# An antibody Fv against a Thoeris anti-defense 2-like protein

The starting design is an antibody Fv that sits against loops and strands of a Thoeris anti-defense 2-like domain-containing protein from Leptotrichiaceae. All structures and outcomes here come from computation, not from experiment.

Target sequence: MTFSEAFTIIREDGAKAMRLPKWNNDVRVKVQNLDGTLCNTHPYLYVESRFGRVPWIPNYVELFAKEWEIV

Starting design: VH: EVQLVESGGGVVQPGGSLRLSCVASGFSVSNSVMNWVRQAPGKGLEWVAFVAVDPNEKYYAESVRGRFTISRDDSKNTVFLQMDSLRPEDTAIYYCAKEIDPEETRFTGYAFAHWGQGTLVTVSS VL: QSALTQPASVSGSPGQSITISCTGTSSNTIDYVAVSWYRQHPGEAPKAIIFDDSRRPSGISNRFSGSKFGNTASLTISGLQAEDEADYYCAAELAIDNELFGGGTKVTVL

Folding the sequences together gives this model.
């Protein structure tokens, strides 16, 4: 599916994540929604992997990919 | 300079136990994904285990699951492999390896960037 | 335990190019899995020479190149030199707990 389709799904269901098939097996993008704290004032996308959680900064190859999967 | 030094190998009887150590320098194991890879004499490479940046997140090859435990001590910058119920087929050189950092791979391209020189484990009666 | 398939040996003369293949199985394919390559000189630890199918770590000569087409990855060594005589292993992580090496290829420089 496209980025737009996958993002719509994970934005509305915090239990779901999205990934590209070539990424390492543990790698996924999740949405951090507002949690009502002063430390988290904007929603963002993060990468979860064996290296922990880091803010996701996509490139154009990823944004225009059509192989996005929900996990 | 990244360096990894393994120790704790030796000769042990089947059913015995050994604990391997891997002392790291030039980087922090607490921010790294650390692996054990083994090589039986005259044979190829076989992945054994890794510990993620989260020290409670651990993965094992099927051949060692339930017998081996990977761990680390961040205060000593050291990774361990506890090997129990050893079998003759566990005889190998055991390498400690640092996985390539995610900044270099963009989360694709899993690789063992740095290796120690290995420690020999011999399991024989 | 299954391994990725590599030829047991490959030989070439100095200055030639050689190619080592690495093939997944029908049940454990590598077409969507990143492949890495390692060189091991006798008595030494392995050294990473290619990751992500075709990328070289810092300090690795551009004589080493990697590619992948379908279920087969390839390592090419151009301008073959005596120090290239070693064992070469491909690797792929098929699952988070199933990181698999090829059986290894001995490269001989004639």
């Amino acid at each position: 599916m496209t980025f737009s389709e996958a993002f719509t799904i994970i934005r509305e269901d915090g239990a779901k994540a999205m990934r590209l098939p070539k990424w390492n097996n543990d790698v996924r993008v999740k949405v951090q929604n507002l949690d009502g704290t002063l430390c988290n004032t904007h929603p963002y996308l993060y990468v979860e992997s064996r290296f922990g959680r880091v803010p996701w900064i996509p490139n154009y190859v990823e944004l225009f990919a059509k192989e996005w999967e929900i996990v | 300079e990244v360096q990894l030094v393994e120790s704790g190998g030796g000769v042990v009887q089947p059913g015995g136990s050994l604990r391997l150590s891997c002392v790291a320098s030039g980087f922090s194991v607490s921010n790294s994904v650390m692996n054990w890879v083994r090589q039986a004499p005259g044979k190829g490479l076989e992945w054994v285990a890794f510990v993620a940046v989260d020290p409670n997140e651990k993965y094992y090859a099927e051949s060692v699951r339930g017998r081996f435990t990977i761990s680390r001590d961040d205060s000593k910058n050291t990774v361990f492999l506890q090997m129990d119920s050893l079998r003759p087929e566990d005889t190998a050189i055991y390498y400690c390896a640092k996985e390539i950092d995610p900044e270099e791979t963009r989360f694709t391209g899993y690789a063992f960037a740095h290796w120690g020189q290995g420690t020999l484990v011999t399991v024989s009666s | 335990q299954s391994a990725l398939t590599q030829p047991a040996s490959v030989s070439g003369s100095p200055g030639q190019s050689i190619t080592i293949s690495c093939t997944g199985t029908s049940s454990n394919t590598i077409d969507y899995v990143a492949v890495s390559w390692y060189r091991q000189h006798p008595g030494e630890a392995p050294k990473a020479i290619i990751f992500d199918d075709s990328r070289r770590p810092s300090g690795i000569s551009n004589r080493f190149s990697g590619s992948k087409f379908g279920n087969t990855a390839s390592l090419t060594i151009s301008g073959l030199q005596a120090e290239d005589e070693a064992d070469y292993y491909c690797a792929a992580e098929l699952a988070i707990d199933n990181e698999l090496f090829g059986g290894g290829t001995k490269v001989t420089v004639l």

H: and L: mark the heavy and light chains, each numbered sequentially, and residues without a prefix belong to the target. Arg50 is surrounded by H:Val33, H:Phe50, H:Ala52 and H:Tyr110, and forms salt bridges with H:Glu99, L:Glu93 and L:Glu99. CDR-H3 also reaches Trp23, Asn24, Phe51 and Glu62, while CDR-L2 meets Lys22 and CDR-L3 meets Asn25 and Asp26.

## Arg50 and the surrounding polar contacts

Trial 1 combines H:Val53→Leu and H:Tyr110→Arg. The valine, in CDR-H2, touches Phe51 and makes a backbone hydrogen bond with Arg50, while the tyrosine, in CDR-H3, lies against Asn24 and Arg50. The pair is predicted to bind about as well as the start. Leucine keeps the valine's contacts, and arginine puts a positive charge near Arg50, but their separate effects are unknown.

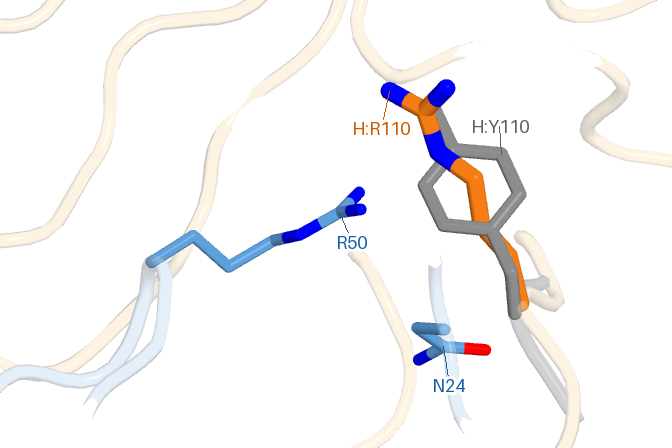
H:Tyr110→Arg beside Asn24 and Arg50, with the old side chain gray, the new one orange and target residues blue. Throughout, dashed lines are the polar contacts of just the one model drawn; the text follows the consensus of the predictions, so the two can differ.

Trial 2, H:Arg106→Trp, replaces a CDR-H3 residue that pairs with Glu62 and hydrogen-bonds to the Ile57 backbone. Expected affinity is essentially unchanged. Tryptophan only grazes Glu62, though new contacts from H:Phe107 and H:Tyr110 may compensate.

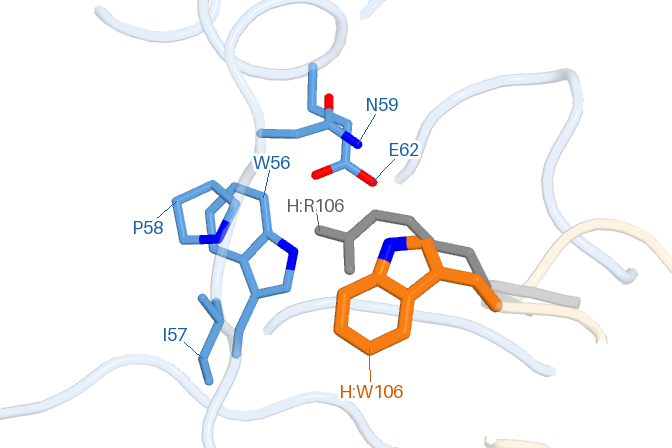
H:Arg106→Trp near Ile57, Asn59 and Glu62.

In trial 3, L:Asp53→Glu lengthens a CDR-L2 side chain that forms a salt bridge with Lys22. The variant holds level in silico. Glutamate finds no lasting partner, which suggests that this bridge contributes little.

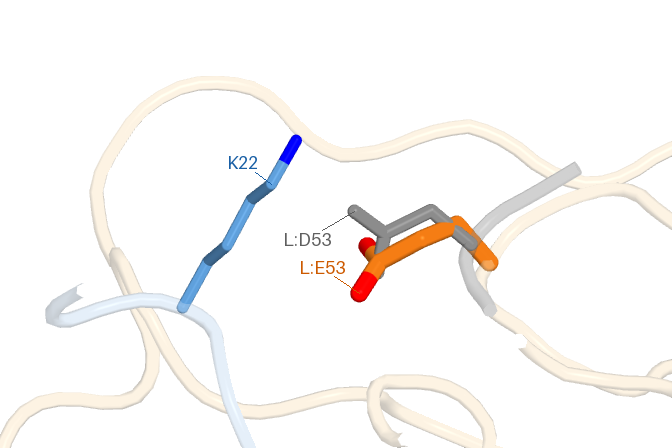
L:Asp53→Glu with Lys22.

Trial 4 makes L:Glu93→Pro in CDR-L3, where glutamate hydrogen-bonds to Asn25, pairs with Arg50 and sits near the negative Asp26. By the model, binding is about as likely as before. Proline keeps none of these contacts, so relief from repulsion may offset the lost bonds.

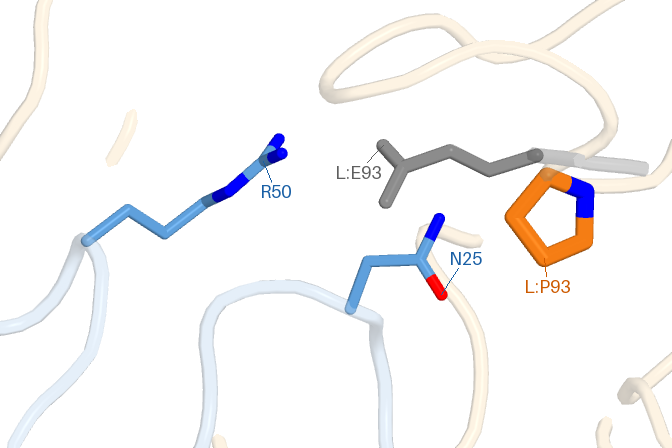
L:Glu93→Pro with Asn25 and Arg50.

Trial 5, H:Phe50→Arg, removes a CDR-H2 ring resting against Arg50. Predicted binding hardly moves. Two positive charges now lie close together, but new CDR-L3 contacts with Asn25 and Arg50 may balance the cost.

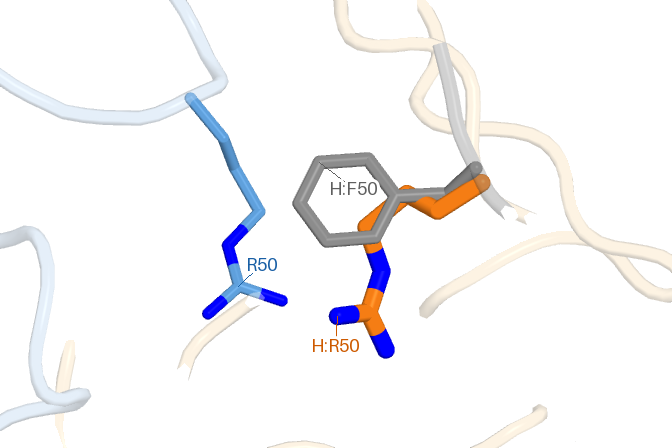
H:Phe50→Arg next to the target's Arg50.

Trial 6, H:Arg106→Glu, reverses the charge of the residue bonded to Glu62 and Ile57. It performs like the running best in silico. Glutamate merely brushes Trp23 and Asn59. With both tryptophan and glutamate tolerated, the arginine's bonds appear dispensable. The starting design remains the running best.

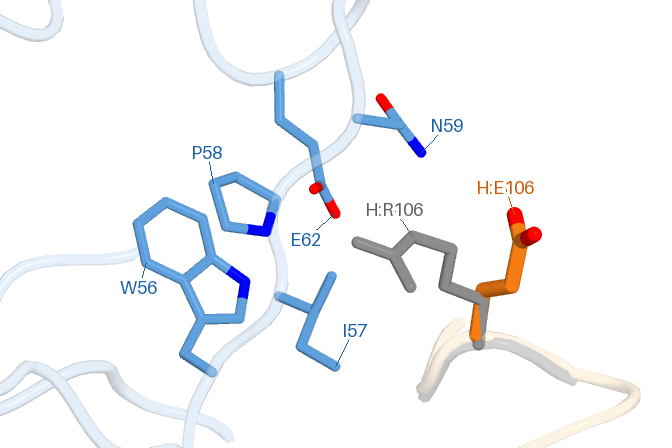
H:Arg106→Glu near Ile57, Asn59 and Glu62.

## The loops facing Trp23, Asn25 and Phe51

Trial 7 pairs H:Glu99→Tyr with H:Thr108→Tyr, both in CDR-H3. The glutamate forms a salt bridge with Arg50, and the threonine touches Trp23. Together the mutations are expected to enhance affinity, and both enter the running best. H:Tyr99 hydrogen-bonds to Arg50 and lies against it and Phe51, while H:Tyr108 covers Lys22 and Trp23 and hydrogen-bonds to the latter. Tyrosine offers a broad ring as well as a polar tip, which plausibly suits both sites, though this trial cannot divide the credit.

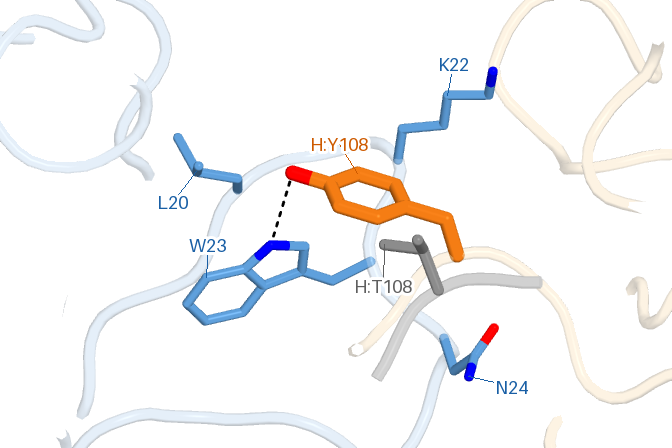
H:Thr108→Tyr among Lys22, Trp23 and Asn24.

Trial 8 introduces L:Ala95→Asp at a CDR-L3 position in faint contact with Asn25. The variant outperforms the running best in silico and replaces it. Aspartate hydrogen-bonds to Asn25, as a methyl group cannot. That may explain the gain, although H:Phe107 also shifts toward Phe51 and Val54.

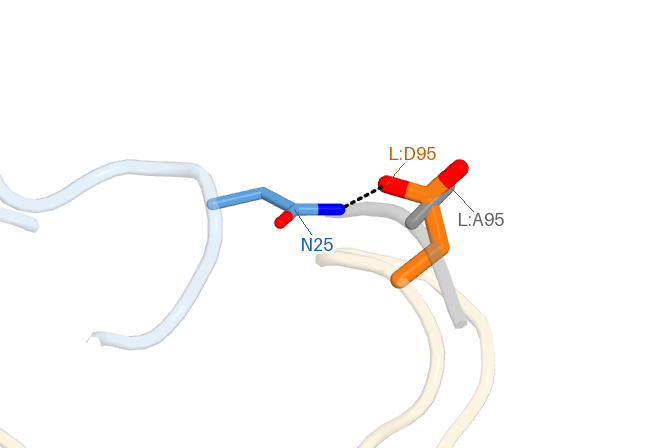
L:Ala95→Asp with Asn25.

Trial 9 combines H:Val53→Leu, at the contact with Arg50 and Phe51, and H:Tyr108→Asp, at the contact with Trp23. This design is predicted to bind worse and is dropped. Leucine again preserves the valine's contacts, and aspartate still touches Trp23. A small charged group is probably a poorer partner for tryptophan than a ring is, but neither mutation is tested alone.

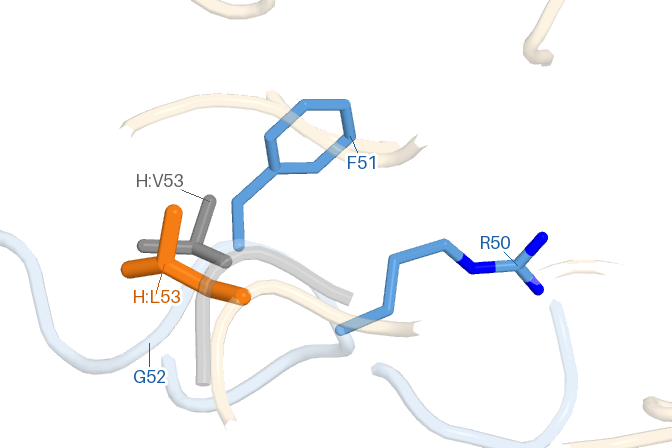
H:Val53→Leu beside Arg50, Phe51 and Gly52.

## The surface formed by Asn24, Arg50 and Phe51

Trial 10 makes H:Tyr110→Arg alone, replacing a ring that now touches Asn24, Arg50 and Phe51. The mutation is expected to reduce affinity and is not kept. Arginine loses Phe51 and brings its charge close to Arg50. Repulsion is a plausible cause, but trial 1 shows no net penalty, so the cost may depend on the other residues present.

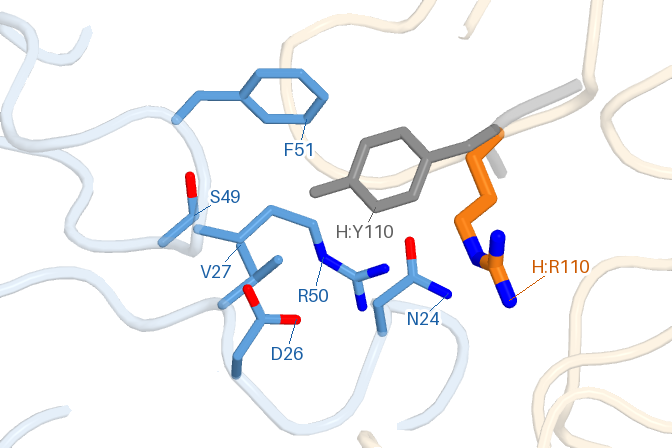
H:Tyr110→Arg near Asn24, Arg50 and Phe51.

Trial 11, H:Tyr110→Leu, replaces the same ring against the same target residues. The model makes this variant more likely to bind, and it becomes the running best. Leucine retains the tyrosine's partners, and H:Phe107 regains Val27 and its backbone bonding with Asn24. A smaller, uncharged side chain may let the loop settle more closely. The salt bridge from L:Asp52 to Lys22 disappears without preventing the gain.

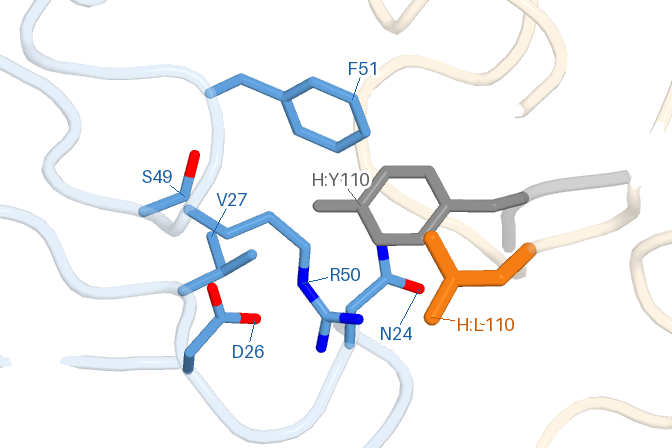
H:Tyr110→Leu near Asn24, Arg50 and Phe51.

## Light-chain contacts and the aromatic residues of CDR-H3

Trial 12, L:Tyr32→Phe, removes the hydroxyl from a CDR-L1 residue that scarcely reaches Pro21. No clear change in affinity is predicted, so tyrosine stays. Phenylalanine is just as peripheral, suggesting that the hydroxyl does little here.

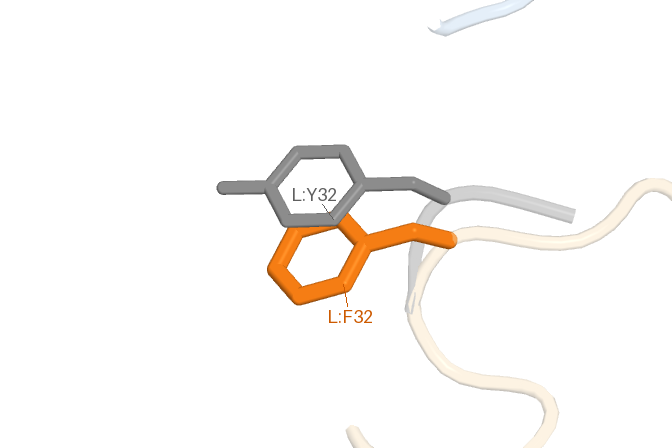
L:Tyr32→Phe, with no target residue close enough to be drawn.

Trial 13 joins H:Tyr99→Gly and L:Glu93→His. The tyrosine hydrogen-bonds to Arg50 and touches Phe51, while the glutamate engages Arg50 and Asn25. Predicted binding is far worse, and the pair is discarded. The model cannot place the antibody reliably, so new contacts cannot be read. Removing two partners of Arg50 at once may be too much. The earlier tolerance of proline at L:93 casts suspicion on the glycine, without isolating it.

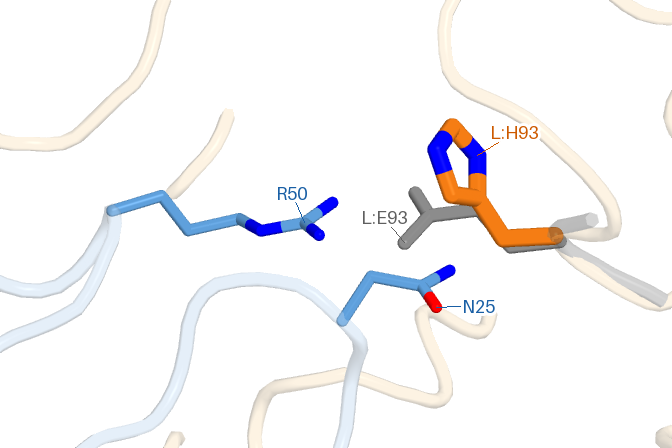
L:Glu93→His with Asn25 and Arg50, the variant laid onto the earlier design's pose.

In trial 14, H:Tyr108→Ser shortens a side chain that now spans Lys22, Trp23 and Glu62, hydrogen-bonding to the last two. It underperforms in silico, and tyrosine is retained. Serine manages only a hydrogen bond to the Lys22 backbone. Taken with the threonine and aspartate variants, this suggests that the site rewards a large ring with long reach.

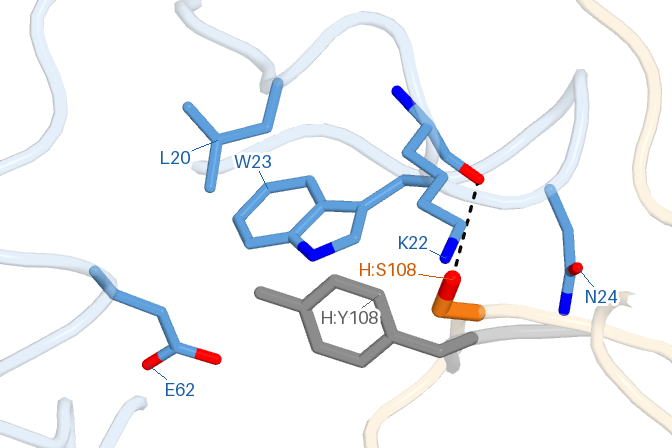
H:Tyr108→Ser with Lys22, Trp23 and Glu62.

Trial 15, H:Phe107→Ile, changes a residue whose ring meets Val27, Val47, Ser49 and Phe51 and whose backbone bonds to Asn24. The variant is less likely to bind, by the model, and is set aside. Isoleucine keeps the backbone bonds and both valines and gains Trp23, but loses Ser49 and Phe51. H:Arg106 and H:Tyr108 also lose contacts with Glu62. The branched side chain probably fills this patch less well than the flat ring.

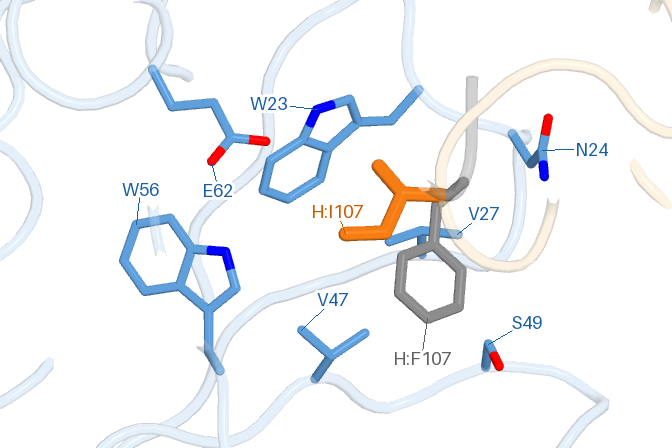
H:Phe107→Ile among Trp23, Asn24, Val27, Val47 and Ser49.

## What the target wants from a binder

The overall best is the design from trial 11, carrying H:Glu99→Tyr, H:Thr108→Tyr, H:Tyr110→Leu and L:Ala95→Asp. It has a confidently modelled interface and is predicted to bind far better than the start.

Final design: VH: EVQLVESGGGVVQPGGSLRLSCVASGFSVSNSVMNWVRQAPGKGLEWVAFVAVDPNEKYYAESVRGRFTISRDDSKNTVFLQMDSLRPEDTAIYYCAKYIDPEETRFYGLAFAHWGQGTLVTVSS VL: QSALTQPASVSGSPGQSITISCTGTSSNTIDYVAVSWYRQHPGEAPKAIIFDDSRRPSGISNRFSGSKFGNTASLTISGLQAEDEADYYCAAELDIDNELFGGGTKVTVL

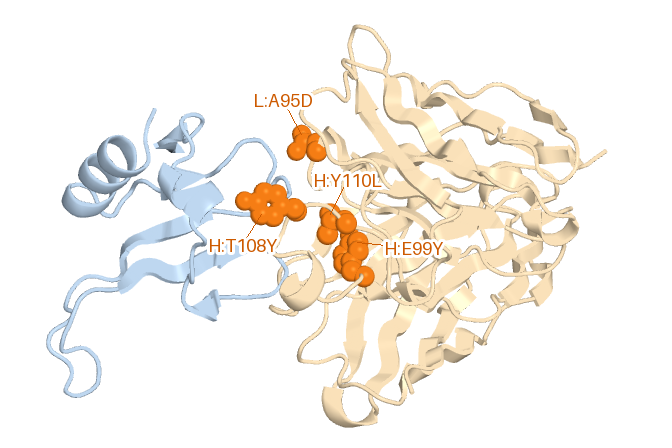
The whole final complex, with the target pale blue, the binder pale orange and side chains that differ from the start as orange spheres.

The predictions favor an interface carried by CDR-H3. They prefer phenylalanine at H:107 over the patch around Val27 and Val47, tyrosine at H:108 across Lys22, Trp23 and Glu62, and compact, nonpolar leucine at H:110 against Asn24, Arg50 and Phe51. Tyrosine at H:99 appears to suit Arg50 and Phe51, though it is only ever changed alongside another residue. Aspartate is favored at L:95, even though its bond to Asn25 is not evident in the final model.

The salt bridges from H:106, L:53 and L:93 each appear replaceable in the starting design. The changes to avoid, by these predictions, are shrinking the rings at H:107 or H:108, placing a positive charge at H:110, and stripping Arg50 of its partners at H:99 and L:93 together.